Recognition of an Erythrobacter DUF3806 domain by a minibinder

A tyrosine in an acidic loop marks this site on the DUF3806 domain-containing protein from Erythrobacter. A 67-residue minibinder gathers its second and third helices around the ring and lays its tail along a target strand. All structures and binding effects described here are computed, and none is measured.

Target sequence: MTFNISPLPEGQIRALRASFASLSSGSDETDFITVEEIQSTYDALLASKEMDEESLVALGVAFGEMICAQGDFEWVKLEDEYGSGPALALVGWDVVCSPIDMIEKRLEDGDAVDLVELCSDTIATIDRVVQAGEAGPRKP

Starting binder: SDEEVIRELKELEKRVKMLRVKRYIRESIAAIEEGEVDAREILEKVRKAVELAKNPPKRPDKFFGDN

A model of the two together, with the target as the first chain:
């Protein structure tokens, strides 16, 4: 599969921040949503069977922040055969994951998911691929 | 006309489920309104993405570039 990474436009960065803020209990930067709250949000969306886009994007961004806490990732624009959208790239590497898409797929399938486990599996896979030389470094 | 293309893009957005493609459509409409892209060209690209989204192959969670 062919894909391209480029800087995420500032307007899209602001949209991600707004989506993330919609899940936070407060409007300031000191009240971050907890991992438990992220998991509860996923479970609630799964139970309701709602496909509300705002909630899906907010949850996906929150899951993406769980991944950022585990490694040196940055939000980027991912282009592939479905167009473009925000994703997380490992700084310095041609390695990308799509946390919003990951959440959407699993909710659509009706899967009960442990988000901590999914995050850990994602990091383990990325580490393995990088260490094995199966992914290329990005040029600065 | 650009207005006709924008109308079709809005109808496509309503029908497509895949969020990645919905966002692409919205960005395309904005780009047409700002005169940044050729409306007919972008419509053809969007139509292809919408068609793929109807019967999507399995999308991987992760992408890895070549060395």
């Amino acid at each position: 599969m062919t894909f391209n990474i480029s800087p995420l436009p500032e307007g899209q960065i602001r949209a991600l921040r707004a989506s993330f803020a919609s899940l936070s209990s407060g409007s300031d930067e000191t009240d971050f949503i907890t991992v438990e709250e992220i998991q509860s949000t996923y479970d609630a969306l799964l139970a309701s069977k709602e496909m509300d886009e705002e909630s899906l994007v907010a949850l996906g961004v929150a899951f993406g922040e769980m991944i950022c806490a585990q490694g040196d990732f940055e939000w980027v624009k991912l282009e592939d055969e479905y167009g473009s959208g925000p994703a997380l790239a490992l700084v310095g590497w041609d390695v990308v994951c799509s946390p919003i898409d990951m959440i959407e797929k699993r909710l659509e399938d009706g899967d009960a998911v442990d988000l901590v486990e999914l995050c850990s599996d994602t990091i383990a896979t990325i580490d393995r691929v990088v260490q094995a030389g199966e992914a290329g470094p990005r040029k600065p | 006309s650009d207005e006709e293309v924008i109308r079709e893009l809005k109808e496509l957005e309503k029908r497509v489920k895949m969020l990645r493609v919905k966002r692409y459509i919205r960005e395309s409409i904005a780009a047409i309104e700002e005169g940044e892209v050729d409306a007919r060209e972008i419509l053809e690209k969007v139509r292809k993405a919408v068609e793929l989204a109807k019967n999507p192959p399995k999308r991987p969670d992760k992408f890895f570039g070549d060395n």

Initially, binder Met18, Arg20, Val21, Ala49, Leu52 and Arg59 surround that tyrosine, Tyr82, while Phe63 and Phe64 in the tail rest on hydrophobic target residues. Each step makes one binder substitution in the best design so far and is judged against that design.

Step 1. R20L, in the second helix, is predicted to bind worse. Arg20 lies against target Tyr82 and Ser84 and forms salt bridges with Asp80 and Asp101. Leucine yields no reliable placement of the binder, plausibly because it cannot pair with these carboxylates. Arginine stays.

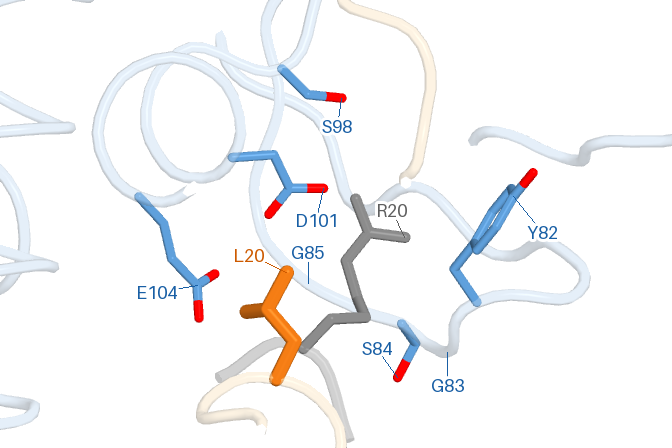
R20L near target Tyr82, Ser84 and Asp101, with the old side chain gray, the new one orange and target residues blue. Throughout, dashed lines are the polar contacts of just the one model drawn; the discussion ignores those that don't recur across predictions.

Step 2. E27S, further along that helix, is predicted to be neutral. Glu27 hydrogen-bonds to target Ser84, whereas the shorter serine makes no lasting contact, and binder Arg20 also leaves Ser84. These contacts seem dispensable in this pose, and the starting design is retained.

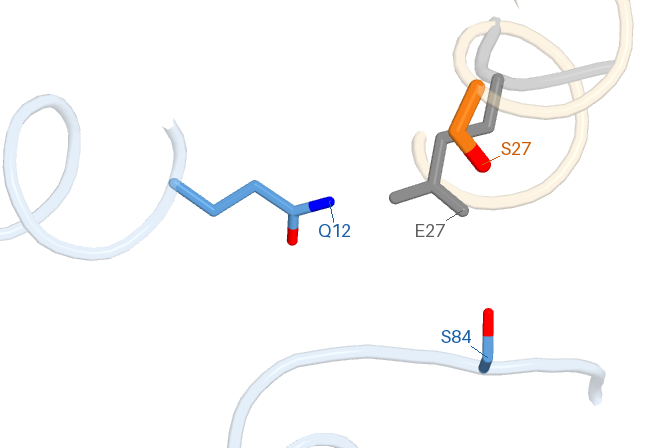
E27S with target Gln12 and Ser84.

Step 3. P60A, in the tail, leaves predicted affinity about the same. Alanine gives up the proline's contact with target Met1. The backbone bond from binder Asp61 to target Ser98 and packing on Ser84 and Ala135 also lapse, apparently at little cost. The substitution is not adopted.

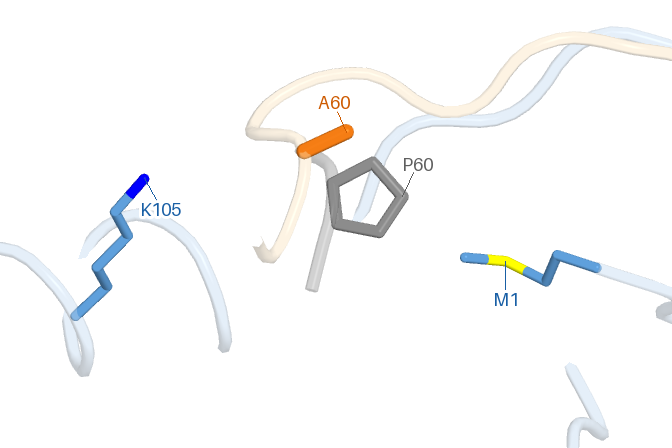
P60A with target Met1 and Lys105.

Step 4. With R20Y, predicted affinity decreases. Tyrosine offers a ring and a hydroxyl, but no positive charge for target Asp80 and Asp101, and the modelled complex becomes uncertain. Size and hydrogen bonding alone seem unable to replace Arg20, which remains.

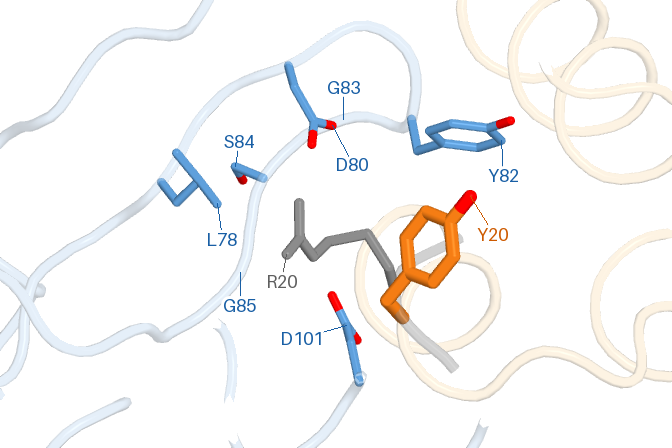
R20Y overlaid on the earlier design's pose, with target Asp80, Tyr82 and Asp101.

Step 5. D61K, a charge reversal in the tail, is predicted to be beneficial. Asp61 pairs with target Lys105 and Arg106, touches Met102 and bonds to the Ser98 backbone. The pose now shifts, and Lys61 forms a salt bridge with target Glu134 instead. Binder Tyr24 gains contact with Tyr82, Pro57 with Met1 and Pro60 with Phe3, while Arg59 leaves Asp101 and Arg20 leaves Ser84. The benefit may come from the whole rearrangement as much as from the new ion pair. D61K is carried forward.

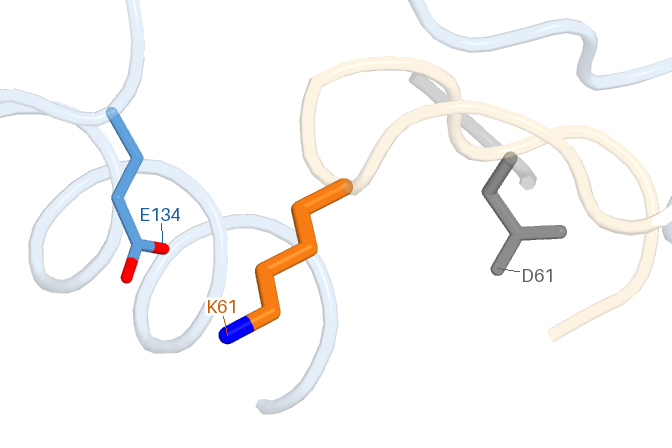
D61K with target Glu134, the earlier binder overlaid on the variant's pose.

Step 6. L52P, in the third helix, is predicted to be strongly deleterious. Leu52 covers target Glu81 and Tyr82, and with proline no credible pose emerges. Proline has less reach and lacks the amide hydrogen a helix needs, so it probably disturbs both packing and fold. Leucine is kept.

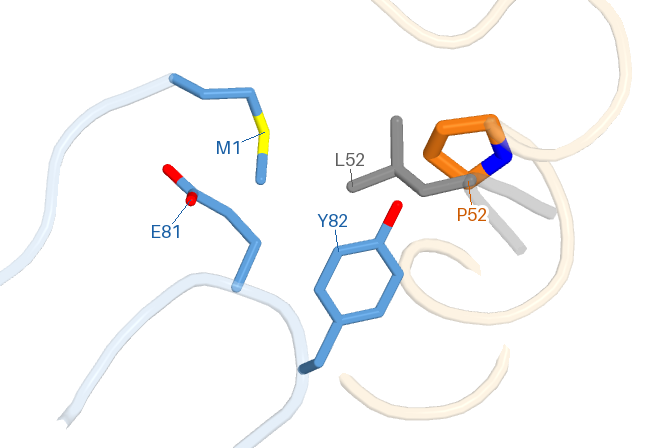
L52P overlaid on the earlier design's pose, with target Met1, Glu81 and Tyr82.

Step 7. With K62R, in the tail, predicted affinity increases greatly. Like the lysine, Arg62 rests on target Phe3 and Val95, pairs with Asp94 and bonds to the Val96 backbone, though it no longer packs against Asp94 or Ala135. Elsewhere, binder Lys48 gains a salt bridge to Glu81 and Lys58 a backbone bond to Met1, while some packing on Leu78, Tyr82 and Asp101 disappears. The broad guanidinium group may seat the tail better, although the local contacts scarcely explain so large a gain. K62R joins D61K in the best design so far.

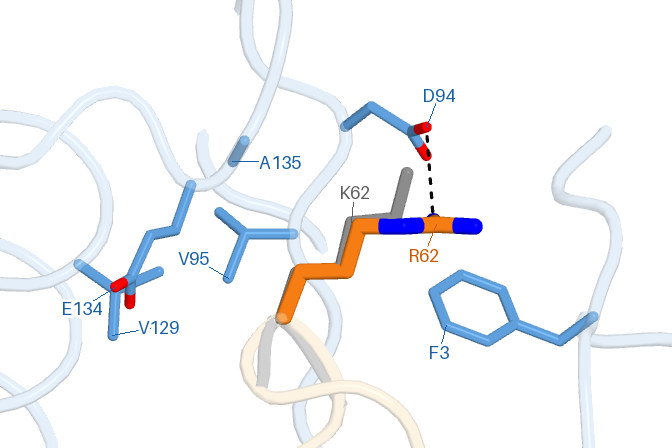
K62R with target Phe3, Asp94, Val95 and Glu134.

Step 8. P60W is predicted to bind far worse and is discarded. Pro60 now sits against target Phe3, and tryptophan leaves the binder without a dependable pose. Since alanine was tolerated in the earlier arrangement, excess bulk is a likelier cause than the loss of proline's rigidity.

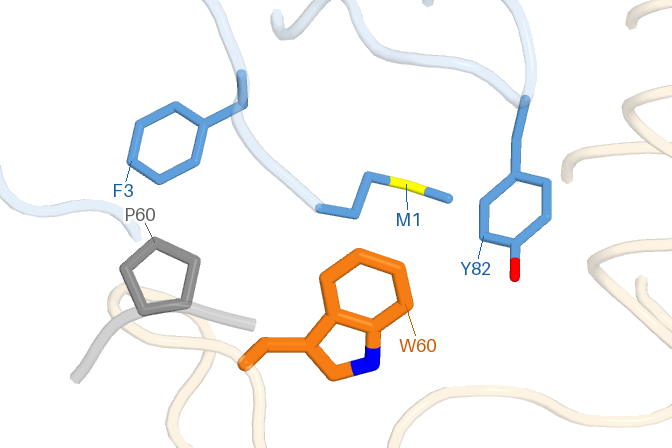
P60W overlaid on the earlier design's pose, with target Met1, Phe3 and Tyr82.

Step 9. G65S, near the end of the tail, scores far below the best design so far in the predictions. Gly65 only grazes target Ser98, Asp101 and Met102; serine also brushes Lys105 and Arg106. Binder Arg62 trades Val95 for contacts with Glu134 and the Asp94 backbone, Arg59 regains Tyr82, and the Lys48 and Lys58 links to the target break. The tail may need glycine's conformational freedom, and glycine stays.

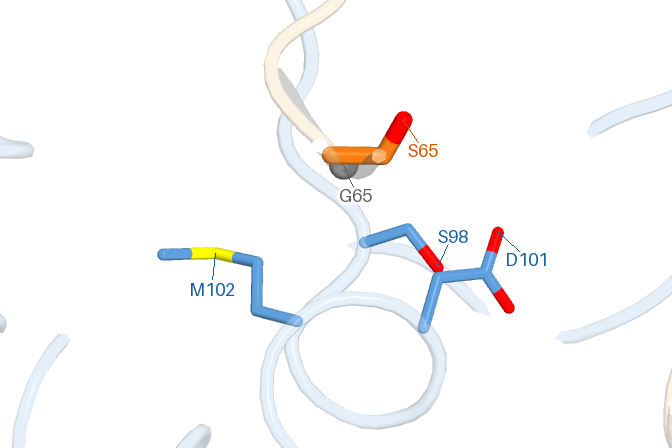
G65S with target Ser98, Asp101 and Met102.

Step 10. For E27M, predicted affinity decreases sharply. Glu27 by now has only a glancing contact with target Ser84, and methionine a similarly faint one with Pro86. Packing on Tyr82 and Leu78 returns, but binder Arg20 loses its bond to the Gly83 backbone, and the Lys48 and Lys58 links vanish. The cost appears indirect, and glutamate is retained.

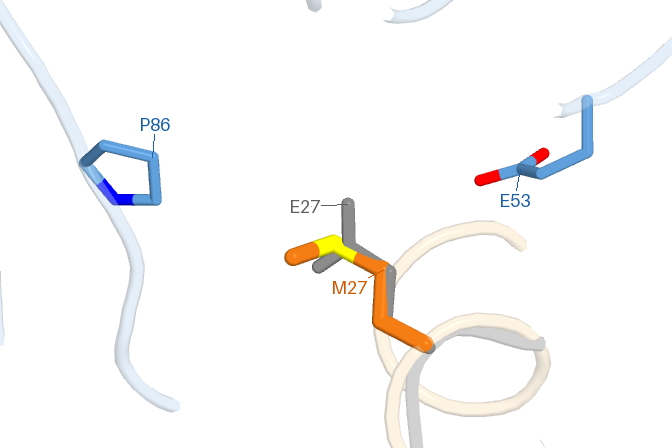
E27M with target Glu53 and Pro86, the earlier binder overlaid on the variant's pose.

Step 11. R62I is predicted to be highly deleterious, and no trustworthy pose results. Isoleucine could in principle pack on target Phe3 and Val95, but cannot form the Asp94 salt bridge that both lysine and arginine make. The position appears to need length and positive charge, so Arg62 stays.

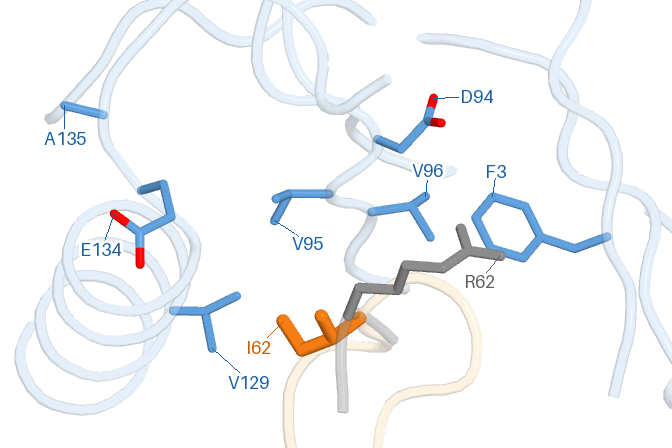
R62I with target Phe3, Asp94, Val95 and Val96.

Step 12. R20M is predicted to bind much worse and is set aside. Here Arg20 pairs with target Asp80, lies on Tyr82 and bonds to the Gly83 backbone. Methionine mimics its flexible stem, yet the binder's placement is again unresolved. Together with leucine and tyrosine, this points to a need for the charged tip.

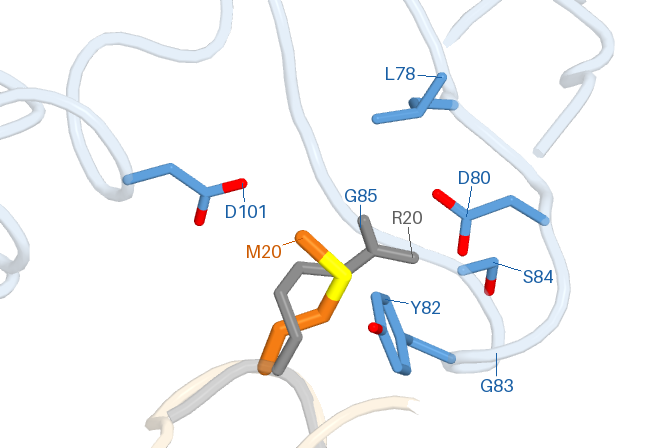
R20M overlaid on the earlier design's pose, with target Asp80, Tyr82 and Gly83.

Step 13. L19I, in the second helix, is neutral by prediction. Both isomers pack against target Glu53, Leu56 and Glu104 and keep a backbone hydrogen bond to Glu104. Isoleucine also reaches Val57, without evident benefit. This patch seems to accept either shape, and leucine remains.

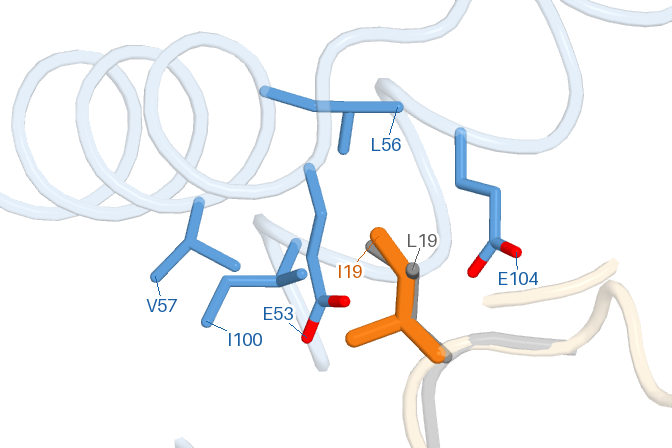
L19I with target Glu53, Leu56, Val57 and Glu104.

Step 14. With R59L, in the tail, predicted affinity decreases steeply. Arg59 lies against target Met1 and shares Asp80 with binder Arg20. Leucine gives no convincing complex, suggesting that hydrophobic contact cannot stand in for this salt bridge. Arginine is kept.

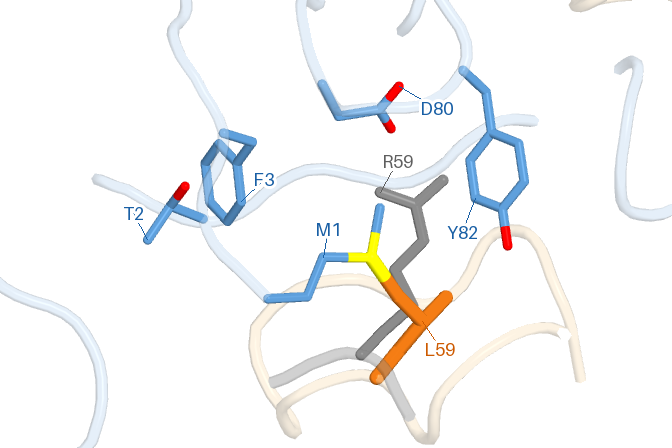
R59L with target Met1, Asp80 and Tyr82.

Step 15. E27N scores well below the best design so far in the calculations, a large drop that rules it out. Asparagine loses the faint touch on target Ser84. As with methionine, the Arg20 bond to Gly83 and the Lys48 and Lys58 links go, despite new contacts with target Asp101, Glu53 and Leu78. Serine was tolerated before the pose shifted, so the sensitivity may depend on context; the contacts of position 27 itself do not explain it.

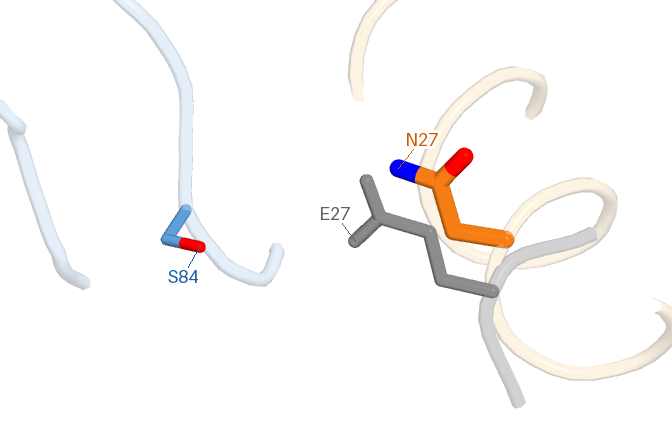
E27N with target Ser84.

Step 16. G65N is predicted to be severely deleterious and is not kept. Asparagine skims the same target residues as glycine, plus Arg106. Packing on Asp101, Tyr82 and Leu78 returns, but the Lys48 and Lys58 links break and binder Arg59 leaves Met1. As with serine, adding a side chain seems to unsettle the tail.

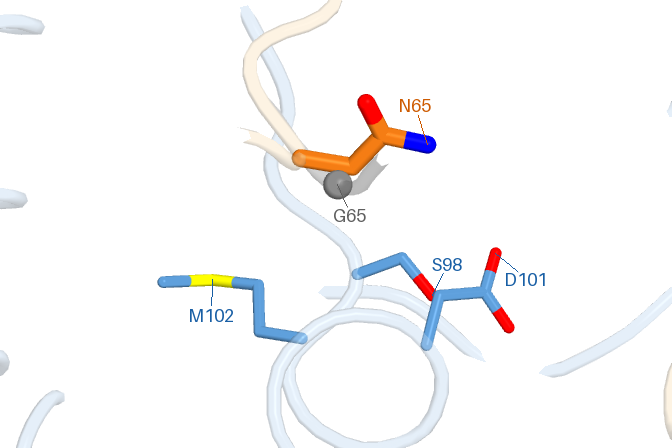
G65N with target Ser98, Asp101 and Met102.

The best design overall carries D61K and K62R. It is predicted to bind far better than the start, with a confidently modelled interface.

Final binder: SDEEVIRELKELEKRVKMLRVKRYIRESIAAIEEGEVDAREILEKVRKAVELAKNPPKRPKRFFGDN

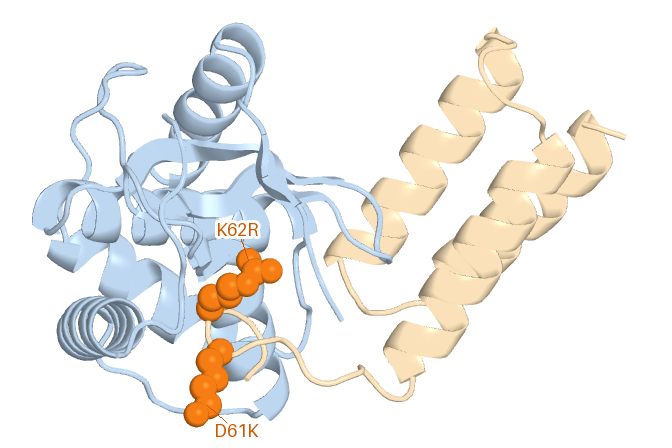
The final complex, target pale blue and binder pale orange, with side chains that differ from the start as orange spheres.

The predictions favor a binder that encloses target Tyr82 and meets the site's carboxylates with long, positive side chains. Binder Arg20 and Arg59 pair with Asp80, Lys61 with Glu134, and Arg62, preferred over lysine, with Asp94. Lys48 and Arg26 add salt bridges to Glu81 and Glu53, though neither was varied. Met18, Val21, Tyr24, Ala49 and Leu52 supply packing around Tyr82, and position 19 takes leucine or isoleucine against target Leu56.

In the tail, the models favor backbone pairing with target Met1, Val96 and Ser98, with binder Phe63 on Phe3 and Phe64 against Val95, Ile126 and Val129; these phenylalanines were also not varied. The changes to avoid are uncharged residues at 20, 59 or 62, proline at 52 and bulk at 60. Gly65 and Glu27 are best left in place in the final pose, since their replacements are predicted to be costly even though both hardly meet the target.